Interviewer: The target is a putative pre-16S rRNA nuclease from the Patescibacteria group: MRLMGIDYGTKRVGIALTDEGGSMAFPHIVLDNDAKLLERLEKIIEEREVKEIVIGHSLDRSGQANKVHSEVEELIGDLTLRVGLPIHLEPEQYSTQEALRDQGRTTQTDASAAAIILNSFLTKKK

The starting binder is a nanobody: EVQLVESGGGLVQPGGSLTLSCAASGSTERIAVMAWYRQAPGKKRELVAGITRSGTIRYMDSVKGRFTISRDNAKNSVYLQMNSLRAEDTAVYYCAALFLSENPQLYWGQGTLVTVSS

Predicted complex (target, then binder):
Amino acid sequence: MRLMGIDYGTKRVGIALTDEGGSMAFPHIVLDNDAKLLERLEKIIEEREVKEIVIGHSLDRSGQANKVHSEVEELIGDLTLRVGLPIHLEPEQYSTQEALRDQGRTTQTDASAAAIILNSFLTKKK
Amino acid sequence: EVQLVESGGGLVQPGGSLTLSCAASGSTERIAVMAWYRQAPGKKRELVAGITRSGTIRYMDSVKGRFTISRDNAKNSVYLQMNSLRAEDTAVYYCAALFLSENPQLYWGQGTLVTVSS
Repeated sequence: MRLMGIDYGTKRVGIALTDEGGSMAFPHIVLDNDAKLLERLEKIIEEREVKEIVIGHSLDRSGQANKVHSEVEELIGDLTLRVGLPIHLEPEQYSTQEALRDQGRTTQTDASAAAIILNSFLTKKK
Repeated sequence: EVQLVESGGGLVQPGGSLTLSCAASGSTERIAVMAWYRQAPGKKRELVAGITRSGTIRYMDSVKGRFTISRDNAKNSVYLQMNSLRAEDTAVYYCAALFLSENPQLYWGQGTLVTVSS
């Protein structure tokens, strides 16, 4: 069934979706991280019949949470209350994020990062 | 591992009040959300109210203004004050806790029955 990948940023949130069979993820859209983010996410989830959510998370080298991690935890709580779907955390590799930043196209990079996160999750499931 | 123990259910007349309590034990430091769900016979389990560790609260529309959720982090407990109860509020009420890990999971209590009947 269809999965959604989320690459959370403080200004923008990258979204990827799989095909209906859940075999491969593709970039979908980039959303502004504003007060309507949850409403927009809920609409995509309903319209595309998303069944599971994968959110990327990062840790520093010592494994400690940072500010972005705390905002991801709040997002997980808010999404759980709104939609009640399974949410999975996928660790992000530091080098993957740096490679995407070097591409220089933030909007396409955010959605591509979400697709990379979701495809990494799907590979581990196999 | 989180264990949830609910209390406070019972029989009440329409217009009456009940307070539900739920105490969490175990690895409570990783609980991001505590919530109450309910399930009436033949219906899907539905969110009634939820509260995050930071204090963000959500209610379903039909209970706004009548129900109040609160959380005592020191006691690892969540409460649901239910006022102006109606027959349609009759259900089994479940405490739930969202435990954060690589695969966040909802843990559930055993449920407590609330019956609103004259």

Which part of the target matters here?

Designer: A helical stretch from Glu73 to Arg82, which mixes charged and hydrophobic side chains, then a short loop and a strand from Ile87 to Leu89. Numbering is sequential along each chain, with no antibody scheme. Every structure and binding verdict here is computed, not measured.

Interviewer: Evaluate the effect of Leu100Lys with Ser101Arg on affinity.

Designer: Predicted affinity decreases. Both substitutions add positive charge to the binder's CDR3, but neither design has a reliable pose, so contacts cannot say why. The starting design remains the incumbent, the best so far.

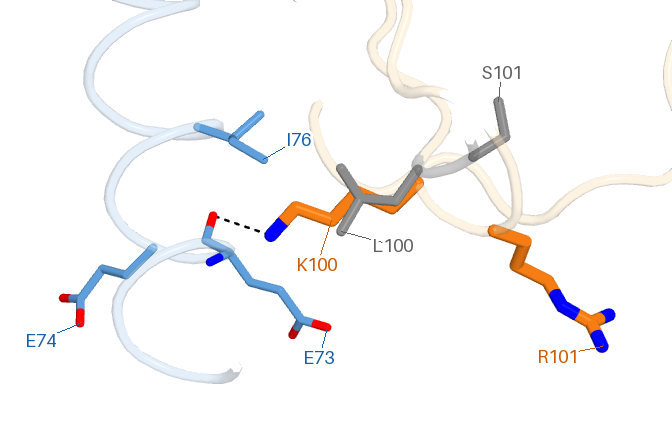
Leu100Lys and Ser101Arg, with old side chains gray, new ones orange, and target Glu73, Glu74 and Ile76 blue. In every panel, a dashed line is a polar contact in that particular model; only those that persist from model to model count as bonds in the text.

Interviewer: In which direction do Thr52Arg and Leu98Asn push binding?

Designer: Downward, by prediction. CDR2 gains a long cationic side chain and CDR3 trades a hydrophobic one for an amide. The mutant has no dependable placement, and neither substitution can be blamed alone.

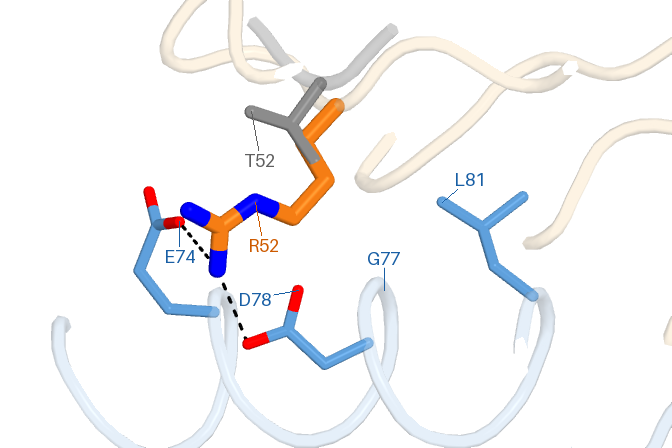
Thr52Arg with target Glu74, Gly77, Asp78 and Leu81.

Interviewer: Claim: the Leu98Gln, Leu100Thr mutant and the incumbent bind about equally. True or false?

Designer: False; the mutant is predicted to bind worse. Two CDR3 leucines become polar. Losing hydrophobic surface may hurt, but there is no trustworthy pose to check that against.

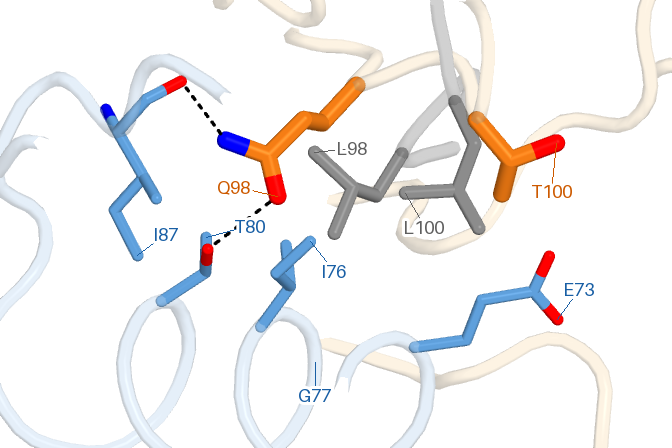
Leu98Gln and Leu100Thr with target Glu73, Ile76, Thr80 and Ile87.

Interviewer: Should I expect Thr52Glu with Glu102Pro to leave binding intact, or change it?

Designer: Expect a change for the worse. CDR2 gains an acid, while CDR3 loses one for a rigid proline. The binder's placement is still uncertain, so the cause is too.

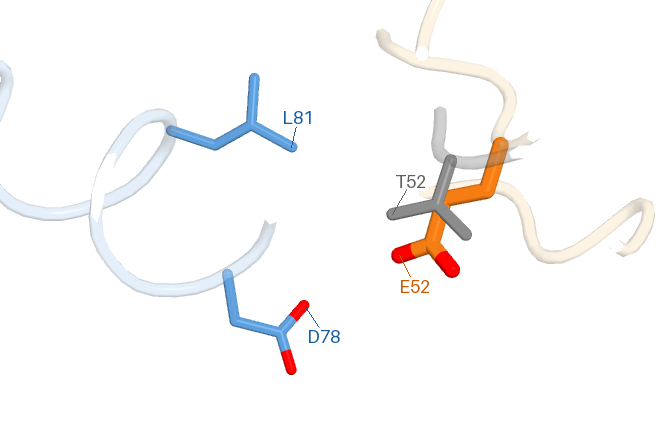
Thr52Glu with target Asp78 and Leu81.

Interviewer: Evaluate Leu100Asp together with Glu102Ala.

Designer: Computed affinity decreases. The pair moves a negative charge along CDR3 and removes a leucine, again with no settled pose to interpret. The starting design is still the incumbent.

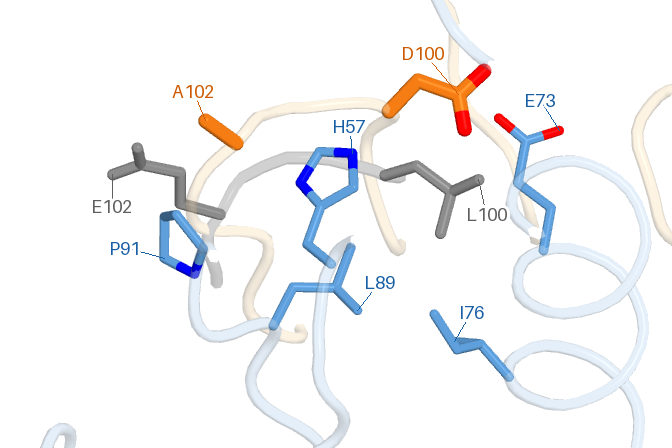
Leu100Asp and Glu102Ala with target Glu73, Ile76, Leu89 and Pro91.

Interviewer: Which way does Leu106Trp push binding?

Designer: Upward, in the prediction. The binder now has a credible pose, with Trp106 in CDR3 resting against target Thr80. The broad indole ring plausibly offers the helix more packing surface than leucine does. This mutant becomes the incumbent.

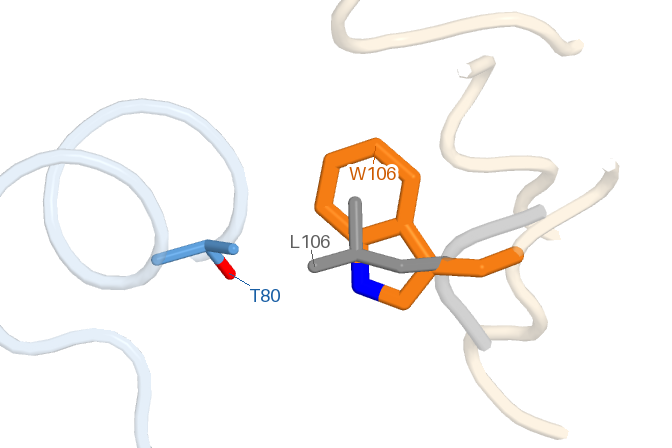
Leu106Trp with target Thr80.

Interviewer: True or false: the Thr52Phe mutant binds about as well as the incumbent.

Designer: False; its modelled binding is worse. The binder's Thr52, in CDR2, lies against target Gly77, and with phenylalanine the pose becomes unreliable. Glycine lets a neighbour come very close to the helix, so I infer there is little room for a ring.

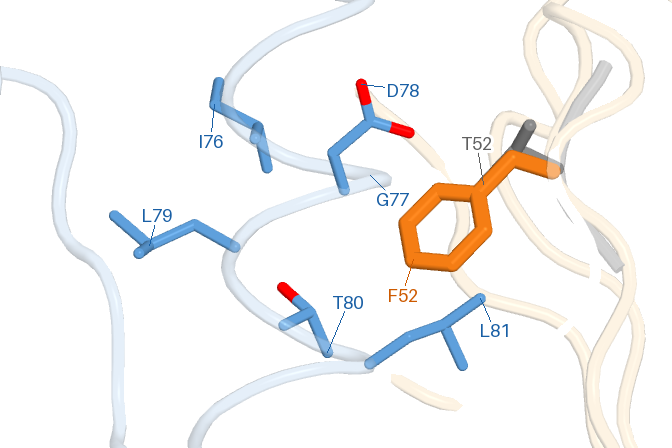
Thr52Phe laid onto the earlier design's pose, with target Ile76 through Leu81.

Interviewer: Should I expect Asn103Asp to change binding?

Designer: Expect it to stay about intact. In CDR3, Asn103 only grazes target His88 and Leu89, whereas aspartate hydrogen-bonds to His88. The cost of taking water away from a charged group may cancel that gain. The incumbent stays.

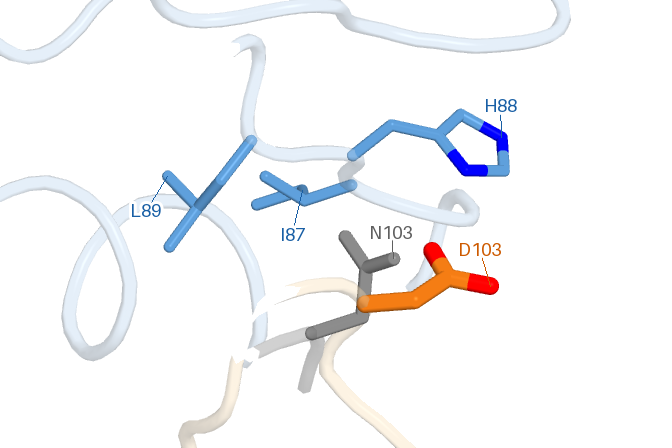
Asn103Asp with target Ile87, His88 and Leu89.

Interviewer: Evaluate the effect of Ala32Leu with Gln105Glu.

Designer: Predicted affinity increases greatly. In CDR1, Ala32 makes no lasting contact, but leucine reaches target Ile76. The binder's Pro104 also gains packing on Ile76, while its Thr52 leaves target Gly77. CDR3 position 105 has no steady contact before or after. Covering the hydrophobic Ile76 is a likely explanation, though neither substitution is isolated. Both enter the incumbent.

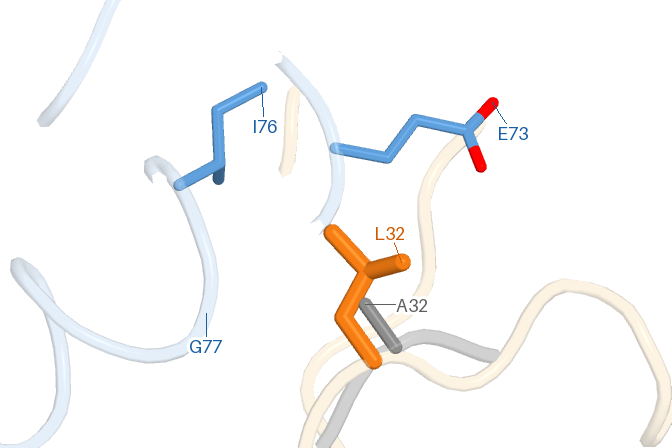
Ala32Leu with target Glu73, Ile76 and Gly77.

Interviewer: In which direction does Arg53Asp push binding?

Designer: Sharply downward, by prediction. Arg53 in CDR2 forms a salt bridge with target Glu73; aspartate makes no stable contact and brings negative charge toward an acidic patch. The binder's Arg30 takes up a bridge to Glu73, and its Leu32 and Thr52 meet target Gly77, but its Pro104 loses target Ile87. The replacement contacts apparently cannot make up for the charge reversal, and Arg53 stays.

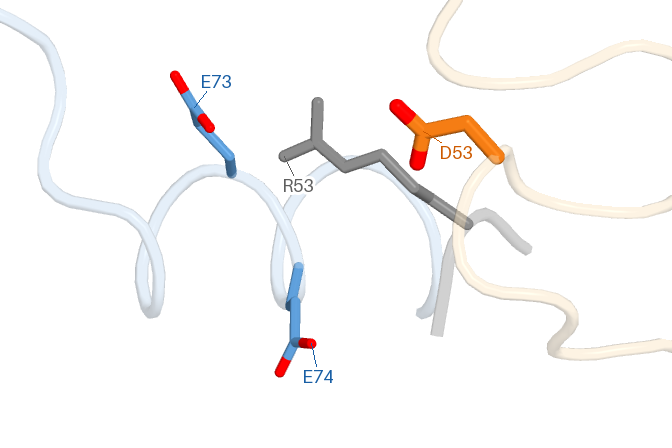
Arg53Asp with target Glu73 and Glu74.

Interviewer: Claim: the Leu98Thr, Glu102Asp mutant matches the incumbent. True or false?

Designer: False; it is predicted to bind far worse. In the incumbent's CDR3, Leu98 packs against target Thr80 and Glu102 brushes target Leu89. With both shortened, no convincing pose remains. Lost leucine packing is a reasonable suspect, but the aspartate may contribute. Neither is kept.

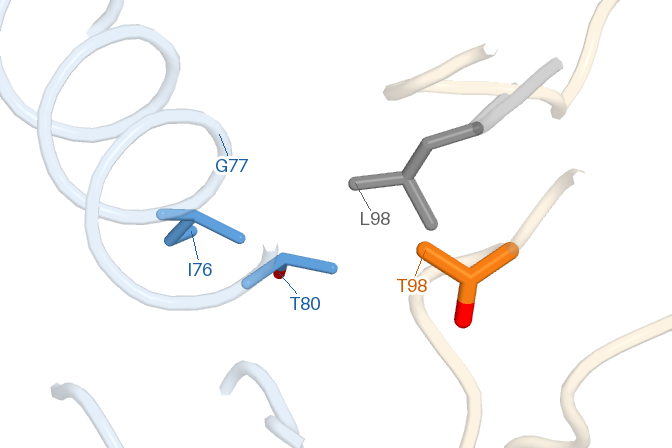
Leu98Thr with target Ile76, Gly77 and Thr80.

Interviewer: Should I expect Val33Leu with Arg58Val to leave binding intact?

Designer: No, expect it to weaken. In CDR1, Val33 touches target Gly77, and leucine adds Thr80 and Leu81. In CDR2, Arg58 lies against target Leu81 and Arg82 and hydrogen-bonds to the latter's backbone despite their like charges; valine keeps only Leu81. The binder's Thr52, Ser54 and Thr56 gain hydrogen bonds to target Asp78. Perhaps arginine's reach outweighs these gains, or leucine crowds the helix. The incumbent stays.

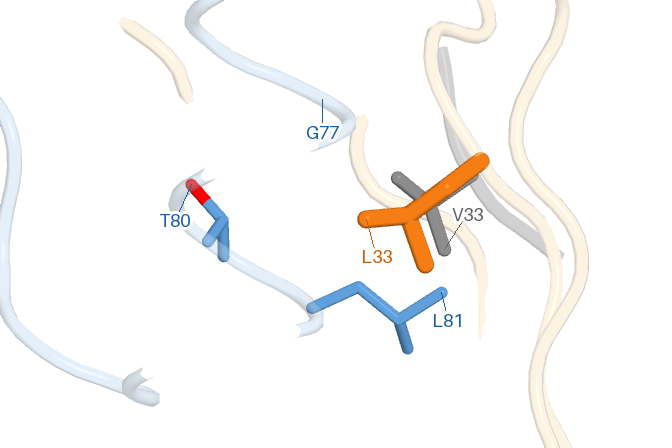
Val33Leu with target Gly77, Thr80 and Leu81.

Interviewer: Evaluate Thr56Ser with Pro104Thr.

Designer: Modelled affinity increases. In CDR3, Pro104 packs against target Ile76 and Ile87, whereas threonine hydrogen-bonds to the Ile87 backbone through both its own backbone and its hydroxyl. The binder's Glu102 gains a backbone-to-backbone bond with target Leu89 as its Asn103 loses a bond there, and its Leu100 shifts from target Glu73 to Ile76 and Leu89.

CDR2 position 56 remains marginal, skimming target Glu74 and Asp78 instead of Asp78 and Leu81. I infer that CDR3 pairs better with the target strand, which proline, lacking a backbone NH, could hinder. The substitutions share the credit, and both are carried forward.

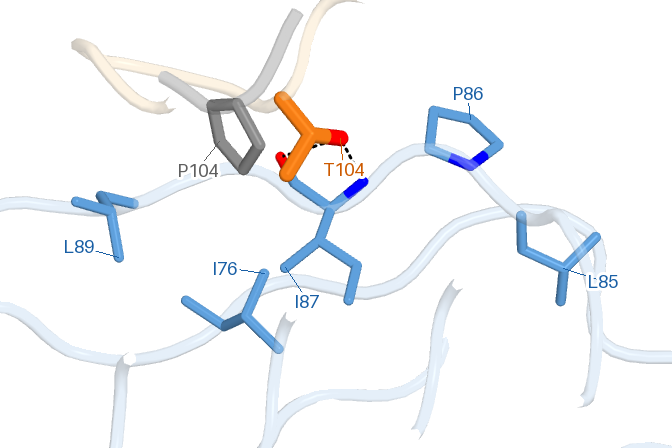
Pro104Thr with target Ile76, Pro86, Ile87 and Leu89.

Interviewer: Which way do Arg58Tyr and Thr104Phe push binding?

Designer: Far downward, in the prediction. Tyrosine in CDR2 keeps arginine's contact with target Leu81 but loses Arg82. Phenylalanine in CDR3 trades threonine's hydrogen bonds for packing on target Ile76, Ile87 and Leu89. The binder's Leu32 and Leu100 both lose Ile76, with Leu100 also leaving Leu89 for target Glu73, although binder Ser56 gains a bond to target Asp78. The ring may displace the leucines, but its effect cannot be separated from tyrosine's. Neither is kept.

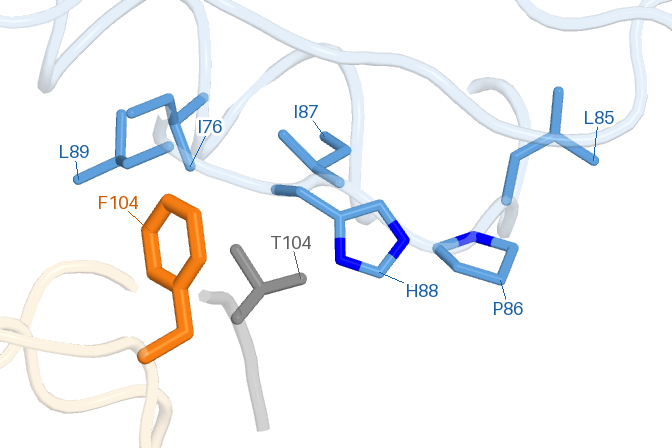
Thr104Phe with target Ile76, Ile87, His88 and Leu89.

Interviewer: Claim: the Leu32His, Thr104Ala mutant and the incumbent bind about equally. True or false?

Designer: False; predicted binding is much worse. Leu32 in CDR1 touches target Glu73 and Ile76, while the more polar histidine keeps only Glu73. Ala104 in CDR3 touches target Leu89 but lacks threonine's bonds to Ile87. The binder's Glu102 loses its backbone bond to Leu89, and its Leu100 moves from Leu89 to Glu73. At target Asp78, a bond from binder Ser56 replaces packing by Thr52.

Alanine and phenylalanine both have a backbone NH, so threonine's hydroxyl may be what secures the strand pairing, though each comes with another substitution. The incumbent stays.

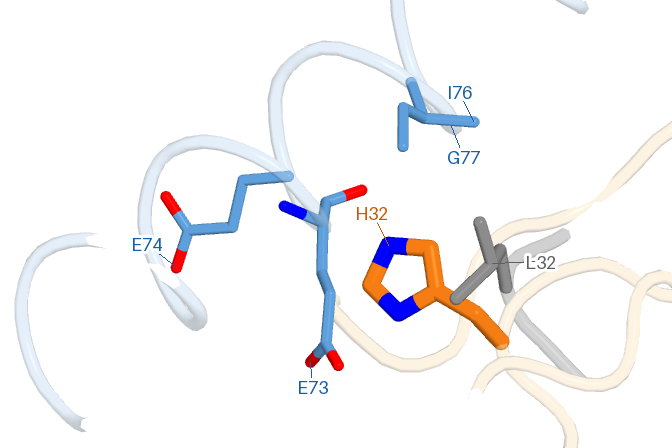
Leu32His with target Glu73, Glu74, Ile76 and Gly77.

Interviewer: Which design is best overall?

Designer: The one carrying Ala32Leu, Thr56Ser, Pro104Thr, Gln105Glu and Leu106Trp: EVQLVESGGGLVQPGGSLTLSCAASGSTERILVMAWYRQAPGKKRELVAGITRSGSIRYMDSVKGRFTISRDNAKNSVYLQMNSLRAEDTAVYYCAALFLSENTEWYWGQGTLVTVSS

It is predicted to bind far better than the start, with moderate confidence in its interface.

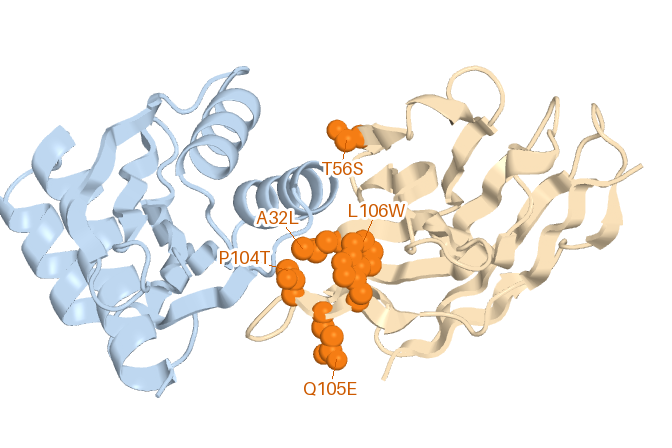
The whole final complex, with the target pale blue, the binder pale orange and side chains that differ from the start as orange spheres.

Interviewer: What does this target want from a binder?

Designer: The predictions favor hydrophobic cover along the helix. Binder Leu32 and Leu100 cover target Ile76, binder Leu98 and Trp106 meet target Thr80, and binder Val33 and framework Leu47 meet target Leu81. The binder's long Arg58 spans target Leu81 and Arg82.

At the helix's acidic end, they favor a positive Arg53 opposite target Glu73, with the binder's small Thr52 and Ser54 hydrogen-bonding to target Glu74. Along the strand, they favor backbone pairing from binder Glu102 and Thr104 to target Leu89 and Ile87, supported by threonine's hydroxyl.

On the binder, they argue against an acid at 53 or bulk at 52. Less certainly, because the substitutions come in pairs, they disfavor polar replacements for the leucines at 32, 98 and 100, and giving up Arg58 or Thr104. A new contact alone does not guarantee better predicted binding, so weigh it against whatever it displaces.